Fitting a nanobody to a loop surface of a Saprospiraceae sugar transporter

The surface covered by this nanobody is made mostly of loops, with methionines from the strands alongside. It is largely nonpolar, rich in proline and methionine, with some acidic side chains and exposed backbone. It belongs to a protein annotated as a sugar transporter from a Saprospiraceae bacterium, and the sequence may represent just one domain.

Target sequence: MSKILIFCFASVLSFFSNAQNNAPLDPVKWFYVAQKTADGEYNLLITANIEKKWNIYSQYLPSNDGPVATTFSFEKDNIAELVGKTTEDGHKKEGFDEMFGMNVVKFTDKVVFTQKVKVKKGTKSIKGVVNYMCCDSEMCLPPKDVSFEILL

Starting nanobody: QVQLVESGGGLVQAGGSLRLSCAASGRTGSNFAMGWFRQAPGKEREFVAAIKWSSGDTYYADSVKGRFTISRDNAKNTVYLQMNSLKPEDTAVYYCAAALFTAGLERPGLYFYWGQGTQVTVSS

The predicted pose of the binder on its target:
Amino acid sequence: MSKILIFCFASVLSFFSNAQNNAPLDPVKWFYVAQKTADGEYNLLITANIEKKWNIYSQYLPSNDGPVATTFSFEKDNIAELVGKTTEDGHKKEGFDEMFGMNVVKFTDKVVFTQKVKVKKGTKSIKGVVNYMCCDSEMCLPPKDVSFEILL
Amino acid sequence: QVQLVESGGGLVQAGGSLRLSCAASGRTGSNFAMGWFRQAPGKEREFVAAIKWSSGDTYYADSVKGRFTISRDNAKNTVYLQMNSLKPEDTAVYYCAAALFTAGLERPGLYFYWGQGTQVTVSS
């Protein structure tokens, strides 16, 4: 006899189907992990998984007339130092964008943003916000703030 | 969040003039543009005119150049579309729209905020 434990986590949301039917389109999902590199030092890995036909933009764009760059704000209460720039590793597309009529730097599929930090003694987590804009070939969604808390 | 309210639509004789207004509220940021689009029955929404908020630079569809003028009043957060020498083919619902950037202004998919629309009817 096998015992199967069934969690009905999603059933709470089904009681309010009207709210789910009106939820905004959200083609980007964010994931967070910290990697310890030394005592009090971490790499914060912030991953965007991007649905097919959608993209987000690099933090480092050649112009501020076009798409909204991805930005990170880290709450500084628990941070002794942000070490260097936030780096980008992902499926990059760089060049002329027909929608904006200019050169851009964008990511499709997946991108990992990495910020190295030195934290204050006793720190258990790092809070922050990512602001980003996503587009497909025809339209863009308004820039969106996503709050995060990364457990160390 | 931006809210847009158009006014000034109506019925006008060919060759006549009409002025549309669009009041914006809740606008934030420095890289902002506003535009006018129009949609006739059975047609796709079409670009008419746009203005970059900070510079005041203006852009027009070829079909309205020399007849229509877009302008802004920074103090009132309002854009205007002066439409002169109106033709029956200018008949449409006119929409005010706003973008948070100043590139690709002819593309409706780049505008995040839209007004309810105001009807302009040009009789022959």
């Amino acid at each position: 006899m096998s015992k199967i434990l069934i969690f009905c986590f999603a059933s709470v949301l089904s009681f309010f189907s009207n709210a789910q039917n009106n939820a905004p389109l959200d083609p980007v999902k964010w994931f967070y992990v910290a990697q310890k590199t030394a005592d009090g030092e971490y790499n914060l890995l912030i991953t965007a998984n991007i649905e097919k036909k959608w993209n987000i933009y690099s933090q480092y764009l050649p112009s501020n007339d076009g798409p909204v760059a991805t930005t990170f704000s880290f709450e500084k209460d628990n941070i002794a130092e942000l070490v260097g720039k936030t780096t980008e590793d992902g499926h990059k597309k760089e060049g002329f964008d027909e929608m904006f009529g200019m050169n851009v730097v964008k990511f499709t599929d997946k991108v990992v943003f990495t910020q190295k930090v030195k934290v204050k003694k006793g720190t258990k987590s790092i809070k922050g916000v990512v602001n980003y804009m996503c587009c497909d070939s025809e339209m863009c969604l308004p820039p969106k703030d996503v709050s995060f808390e990364i457990l160390l | 969040q931006v809210q847009l309210v158009e006014s000034g639509g109506g019925l006008v004789q060919a060759g006549g003039s009409l002025r549309l207004s669009c009041a914006a509220s809740g606008r934030t940021g420095s890289n902002f543009a506003m535009g006018w689009f129009r949609q006739a029955p059975g047609k796709e929404r079409e670009f008419v005119a746009a203005i970059k908020w900070s510079s005041g630079d203006t852009y027009y569809a070829d079909s309205v150049k020399g007849r229509f003028t877009i302008s802004r009043d920074n103090a009132k957060n309002t854009v205007y579309l002066q439409m002169n020498s109106l033709k029956p083919e200018d008949t449409a619902v006119y929409y005010c729209a706003a973008a948070l950037f100043t590139a690709g202004l002819e593309r409706p998919g780049l505008y995040f905020y839209w007004g309810q629309g105001t009807q302009v009817t040009v009789s022959s």

All structures and outcomes here come from computation, and none has been measured. Residues are numbered sequentially along each chain, without an antibody numbering scheme. The starting nanobody, which is the initial running best, has no reliably modelled position on the target.

The first candidate carries Arg107→Thr/Phe112→Tyr, both in the binder's third complementarity-determining loop (CDR3), and is predicted to stabilize the complex. A defined binding mode appears. Tyr112 lies against the target's Cys140, Leu141, Pro142 and Pro143, while Thr107 only grazes target Met99. Aromatic rings pack well against prolines, which may explain the fit, but the two changes cannot be credited separately. This becomes the running best.

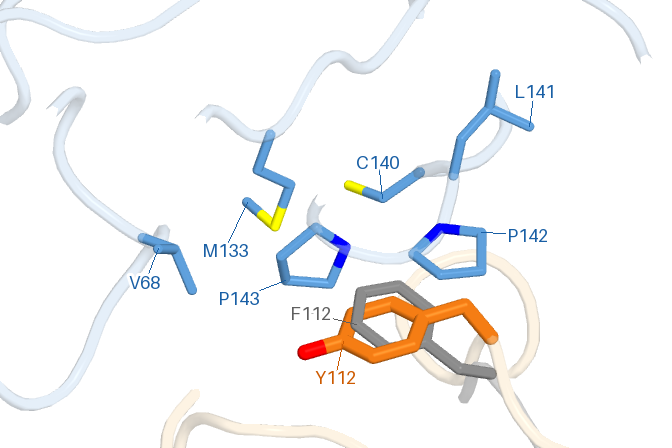
Phe112→Tyr beside target Cys140 to Pro143, with the old side chain gray, the new one orange and target residues blue. Throughout, dashed lines are the polar contacts of just the one model drawn; some don't hold up in repeat predictions, and the text doesn't count them.

Gly109→Gln/Leu110→Phe is predicted to destabilize the complex severely. In the running best, Gly109 makes a backbone hydrogen bond with target Cys140, and Leu110 rests on target Met99 and Phe100. The candidate has no dependable placement. Both changes add bulk where CDR3 lies close to the target, so crowding is a plausible cause, and neither is kept.

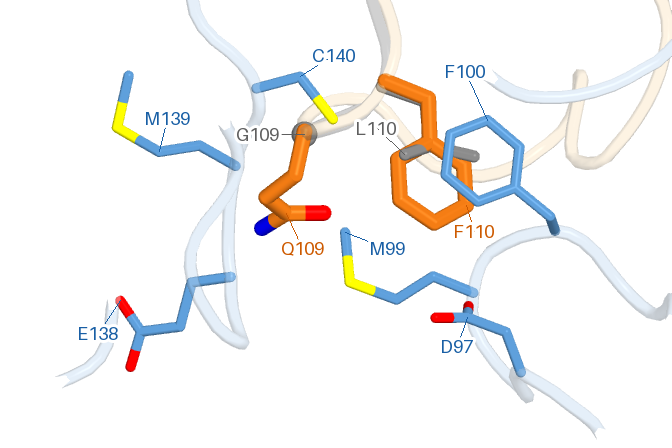
Gly109→Gln/Leu110→Phe laid onto the earlier pose, near target Met99, Phe100 and Cys140.

With Trp53→Leu/Ala99→Gln/Leu110→Ala, the prediction is a large stabilization. Binder positions 53, in CDR2, and 99, in CDR3, make no persistent target contact before or after. Ala110 still touches target Phe100 but gives up leucine's contact with Met99. Elsewhere, binder Phe101 gains packing on target Pro67 and Val68, and binder Thr102 gains a hydrogen bond to the backbone of target Asp65. A smaller residue at 110 may let the loop seat better, although the other changes could contribute indirectly. All three enter the running best.

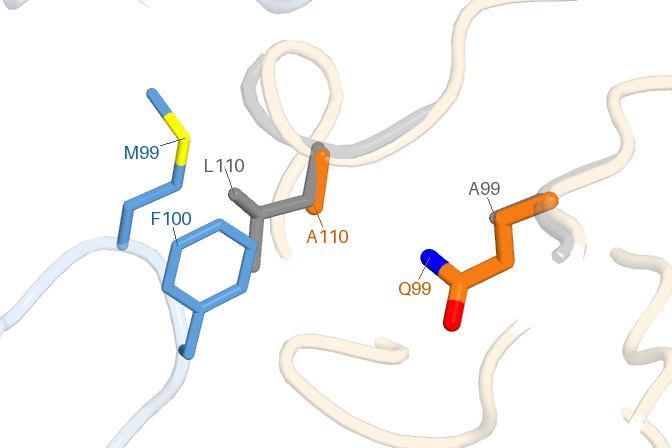
Ala99→Gln/Leu110→Ala near target Met99 and Phe100, with the old binder laid onto the new pose.

Asn31→Asp/Gly104→Arg is predicted to destabilize the complex greatly. Binder Asn31, in CDR1, had hydrogen-bonded to the backbone of target Asn64, and Gly104, in CDR3, to that of target Phe100. The model can no longer place the nanobody with confidence. Aspartate lacks asparagine's side-chain donor, and arginine may not fit where glycine brings the backbones together. Either could be responsible, and both are dropped.

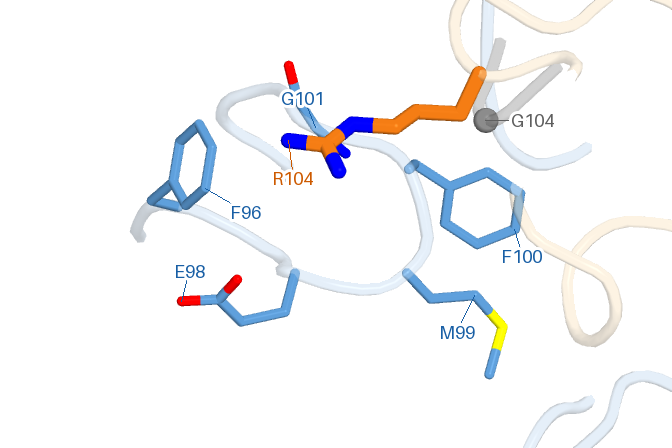
Gly104→Arg beside target Phe96 and Glu98 to Gly101.

A large destabilization is predicted for Leu100→Glu/Thr102→Pro/Tyr113→Met, all in CDR3. Before the changes, Leu100 brushes target Val68 and Pro143, Thr102 hydrogen-bonds to both backbone and side chain of target Asp65, and Tyr113 packs on target Pro142. Afterwards the binding mode is uncertain. Proline has neither a backbone NH nor a hydroxyl to offer Asp65, and methionine has no ring to lay on Pro142, but the effects are entangled. The running best stands.

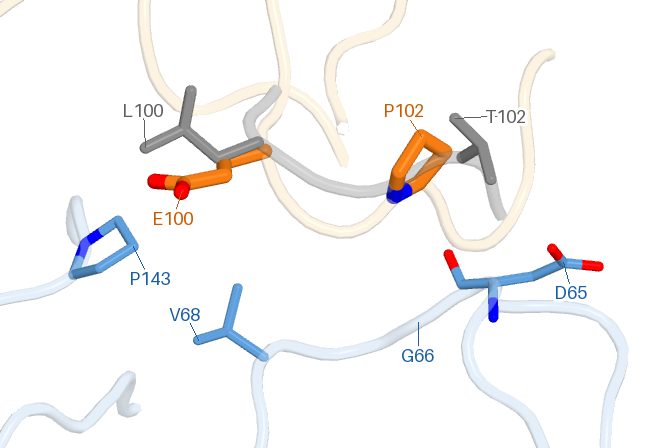
Leu100→Glu/Thr102→Pro laid onto the earlier pose, near target Asp65, Gly66, Val68 and Pro143.

The candidate Phe101→Thr/Gly109→Ser is expected to destabilize the complex sharply. Binder Phe101 had filled a mostly nonpolar patch formed by target Gly66, Pro67, Val68, Phe100 and Met133, which a small, polar threonine is unlikely to cover. Serine also adds a side chain where Gly109 bonds to target Cys140. No convincing arrangement remains, and the pair is discarded without showing which change matters more.

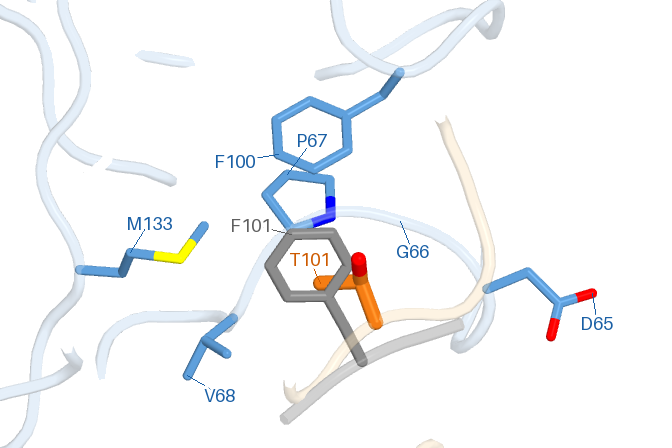
Phe101→Thr among target Gly66, Pro67, Val68, Phe100 and Met133.

Leu100→Glu on its own is predicted to stabilize the complex. Where leucine only skimmed target Val68 and Pro143, glutamate packs on Pro143, although binder Ala103 loses a backbone hydrogen bond with target Asp65. Glutamate's methylene groups may rest on the proline while its charge stays in water, but the contacts explain the gain only partly. Glu100 joins the running best, and its earlier poor showing probably reflects the accompanying changes at 102 and 113.

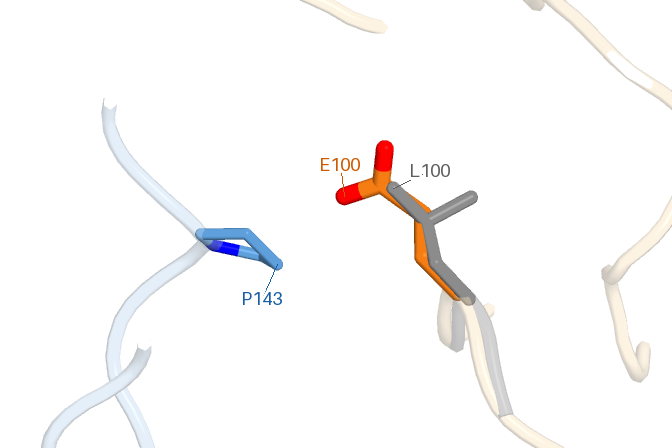
Leu100→Glu next to target Pro143.

Tyr112→His leads to a large predicted destabilization. Tyrosine spans target Cys140 through Pro143, whereas histidine reaches only Pro142. Farther along the interface, binder Thr102 loses its backbone-to-backbone bond with target Asp65, and binder Ala103 leaves target Met102 and picks up Gly66. The smaller, more polar ring seems to cover too little surface to hold the loop in place, so Tyr112 stays.

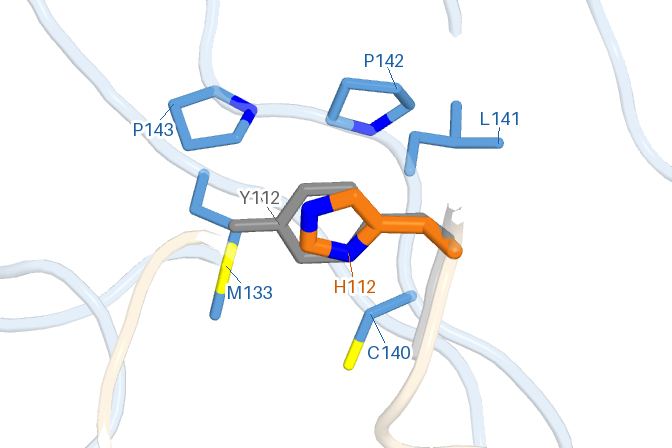
Tyr112→His beside target Met133 and Cys140 to Pro143.

For Thr102→Arg/Tyr112→Trp, the model again predicts strong destabilization. It finds no trustworthy placement to replace the one in which Thr102 bonds to the backbone of target Asp65 and Tyr112 covers Cys140 to Pro143. Arginine could in principle pair with the aspartate, but it cannot mimic a short hydroxyl side chain, and tryptophan may be too broad for tyrosine's seat. The pair is set aside, with the cause unresolved.

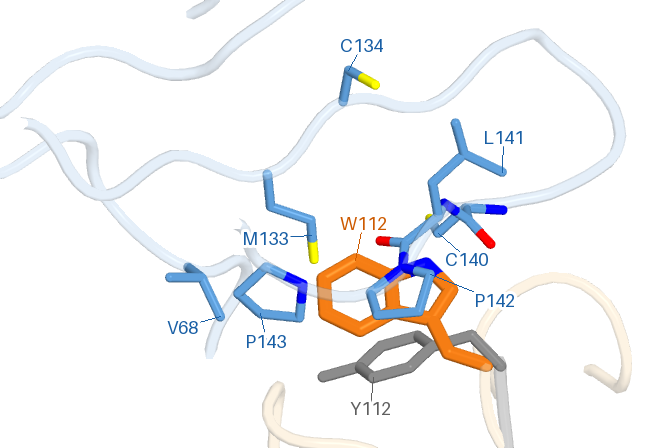
Tyr112→Trp laid onto the earlier pose, near target Val68, Met133 and Cys140 to Pro143.

Tyr112→Arg alone is predicted to destabilize the complex heavily. The packing on target Cys140 to Pro143 gives way to an ill-defined binding mode. A flexible, charged side chain is probably a poor substitute for a ring on this nonpolar stretch, and the running best keeps its tyrosine.

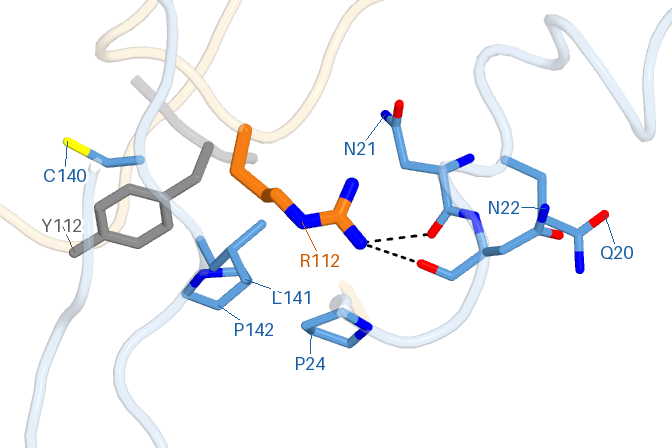
Tyr112→Arg with target Gln20 to Asn22, Pro24 and Cys140 to Pro142.

Next comes Gly109→Pro, with a large destabilization predicted. Proline keeps the backbone hydrogen bond to target Cys140, presumably through its carbonyl, and adds packing on target Glu138. Binder Lys52 gains a salt bridge with target Asp65, while binder Ala103 and Tyr112 pick up target Gly66 and Met139, respectively. However, binder Phe101 slips off target Gly66 and Pro67, and Thr102 loses its backbone-to-backbone bond with Asp65. Accommodating a side chain at 109 appears to shift the loop at a cost that the new contacts do not repay. Glycine is retained.

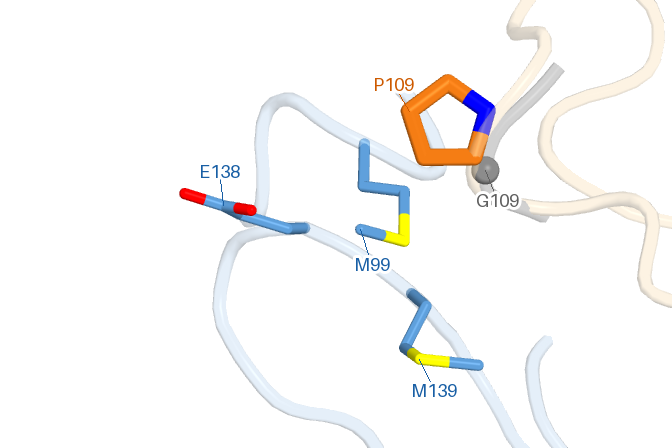
Gly109→Pro near target Met99, Glu138 and Met139.

Gly109→Ser/Tyr112→Phe/Tyr113→Asp is computed to destabilize the complex greatly. All three positions had met the target between Cys140 and Pro143, and the nanobody now lacks a settled position. Serine may crowd the backbone contact, phenylalanine removes a hydroxyl, and aspartate replaces the ring on Pro142 with a charge. This combination cannot show whether the hydroxyl of Tyr112 matters, and none of it is kept.

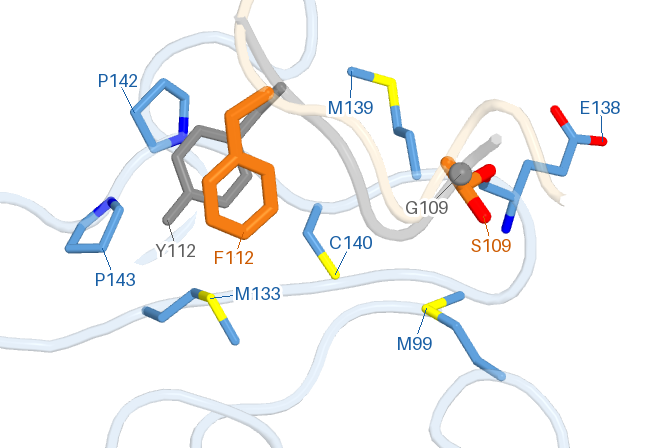
Gly109→Ser/Tyr112→Phe near target Met99, Met133, Glu138 to Cys140, Pro142 and Pro143.

The single change Ala110→Trp brings a steep predicted destabilization. In the current running best, Ala110 sits against target Met99, and with tryptophan no reliable binding mode is found. The space there seems too tight for a large ring, even with a hydrophobic neighbor, so alanine remains.

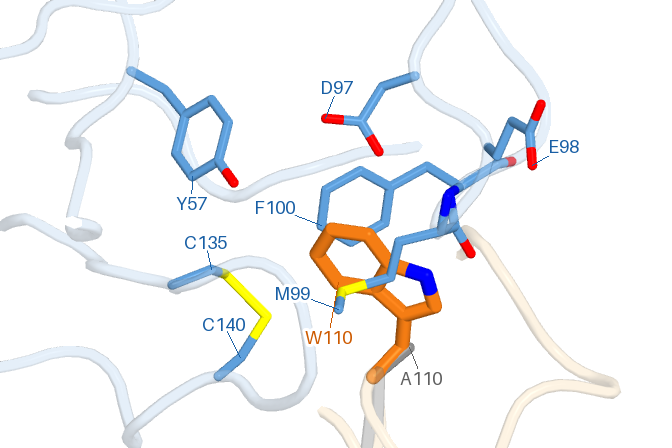
Ala110→Trp laid onto the earlier pose, near target Met99, Phe100 and Cys140.

Thr107→Asn/Ala110→Met is predicted to destabilize the complex by a wide margin. Both original residues pack on target Met99, and Thr107 also hydrogen-bonds to its backbone. The candidate cannot be placed securely. Asparagine lacks threonine's methyl group, and methionine fits the pattern of larger residues faring worse at 110, though neither effect is isolated. Both changes are dropped.

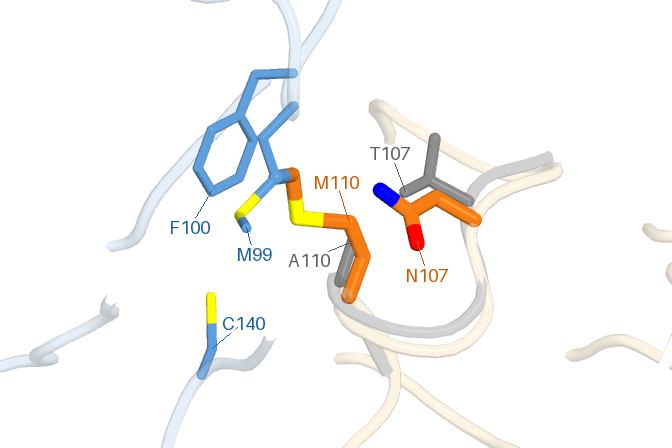
Thr107→Asn/Ala110→Met beside target Met99, Phe100 and Cys140.

With Thr102→Asp/Gly109→Val/Tyr113→Ala, a large destabilization is expected. The original residues meet target Asp65, Cys140 and Pro142, respectively, and without them the model settles on no clear arrangement. Aspartate may repel Asp65, branched valine may crowd the backbone contact, and alanine removes the ring from Pro142. Any of these could account for the result, and the running best is unchanged.

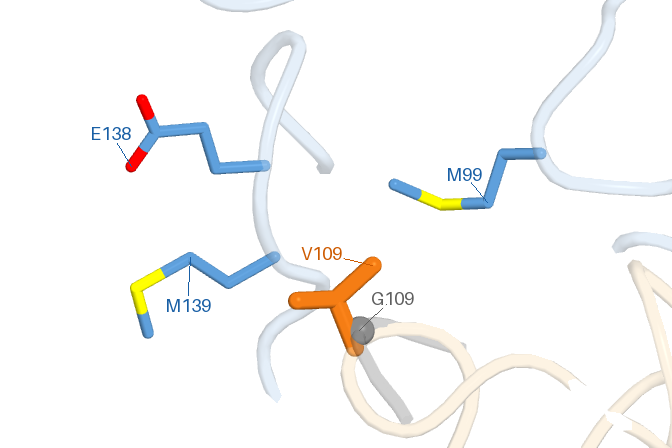
Gly109→Val laid onto the earlier pose, near target Met99, Glu138 and Met139.

The best design overall is the candidate made by Leu100→Glu alone, which differs from the start by Trp53→Leu/Ala99→Gln/Leu100→Glu/Arg107→Thr/Leu110→Ala/Phe112→Tyr. Its complex is predicted to be far more stable than the starting one, although confidence in the modelled interface is only moderate.

Final nanobody: QVQLVESGGGLVQAGGSLRLSCAASGRTGSNFAMGWFRQAPGKEREFVAAIKLSSGDTYYADSVKGRFTISRDNAKNTVYLQMNSLKPEDTAVYYCAAQEFTAGLETPGAYYYWGQGTQVTVSS

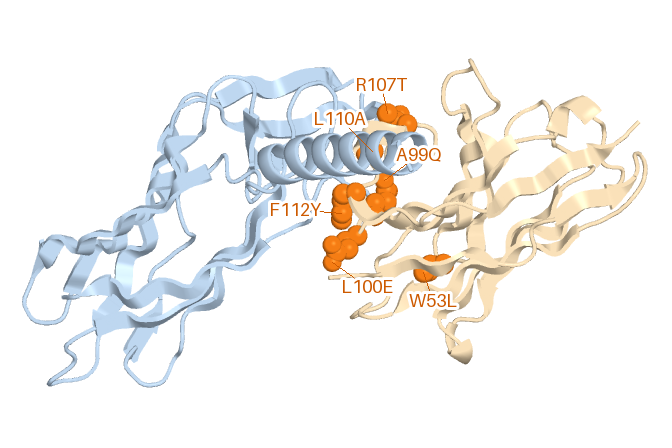
The whole final complex, with the target pale blue, the binder pale orange and side chains that differ from the start as orange spheres.

For this target, the predictions favor a CDR3 that lays aromatic rings on the nonpolar patches and uses small residues to bring the backbones together. Binder Tyr112 covers target Cys140 to Pro143, flanked by Tyr113 on Pro142 and Glu100 on Pro143, while binder Phe101 covers target Gly66 to Val68, Phe100 and Met133. Binder Thr102 and Thr107 offer short hydrogen-bonding side chains to the backbone at target Asp65 and Met99. Binder Gly104 and Gly109 pair with the backbone at target Phe100 and Cys140. Alanine suffices at binder position 103, against target Phe100 and Met102, and at 110, against target Met99.

Single changes give the clearest guidance: the predictions favor glutamate over leucine at binder position 100, and disfavor histidine or arginine at 112, proline at 109 and tryptophan at 110. Combined changes suggest, less firmly, avoiding any side chain at 109 or other bulky residues at 110, and leaving Phe101, Thr102, Gly104, Thr107 and Tyr113 in place. Extra contacts, even a salt bridge, are not favored when they come at the expense of this ring packing and backbone pairing.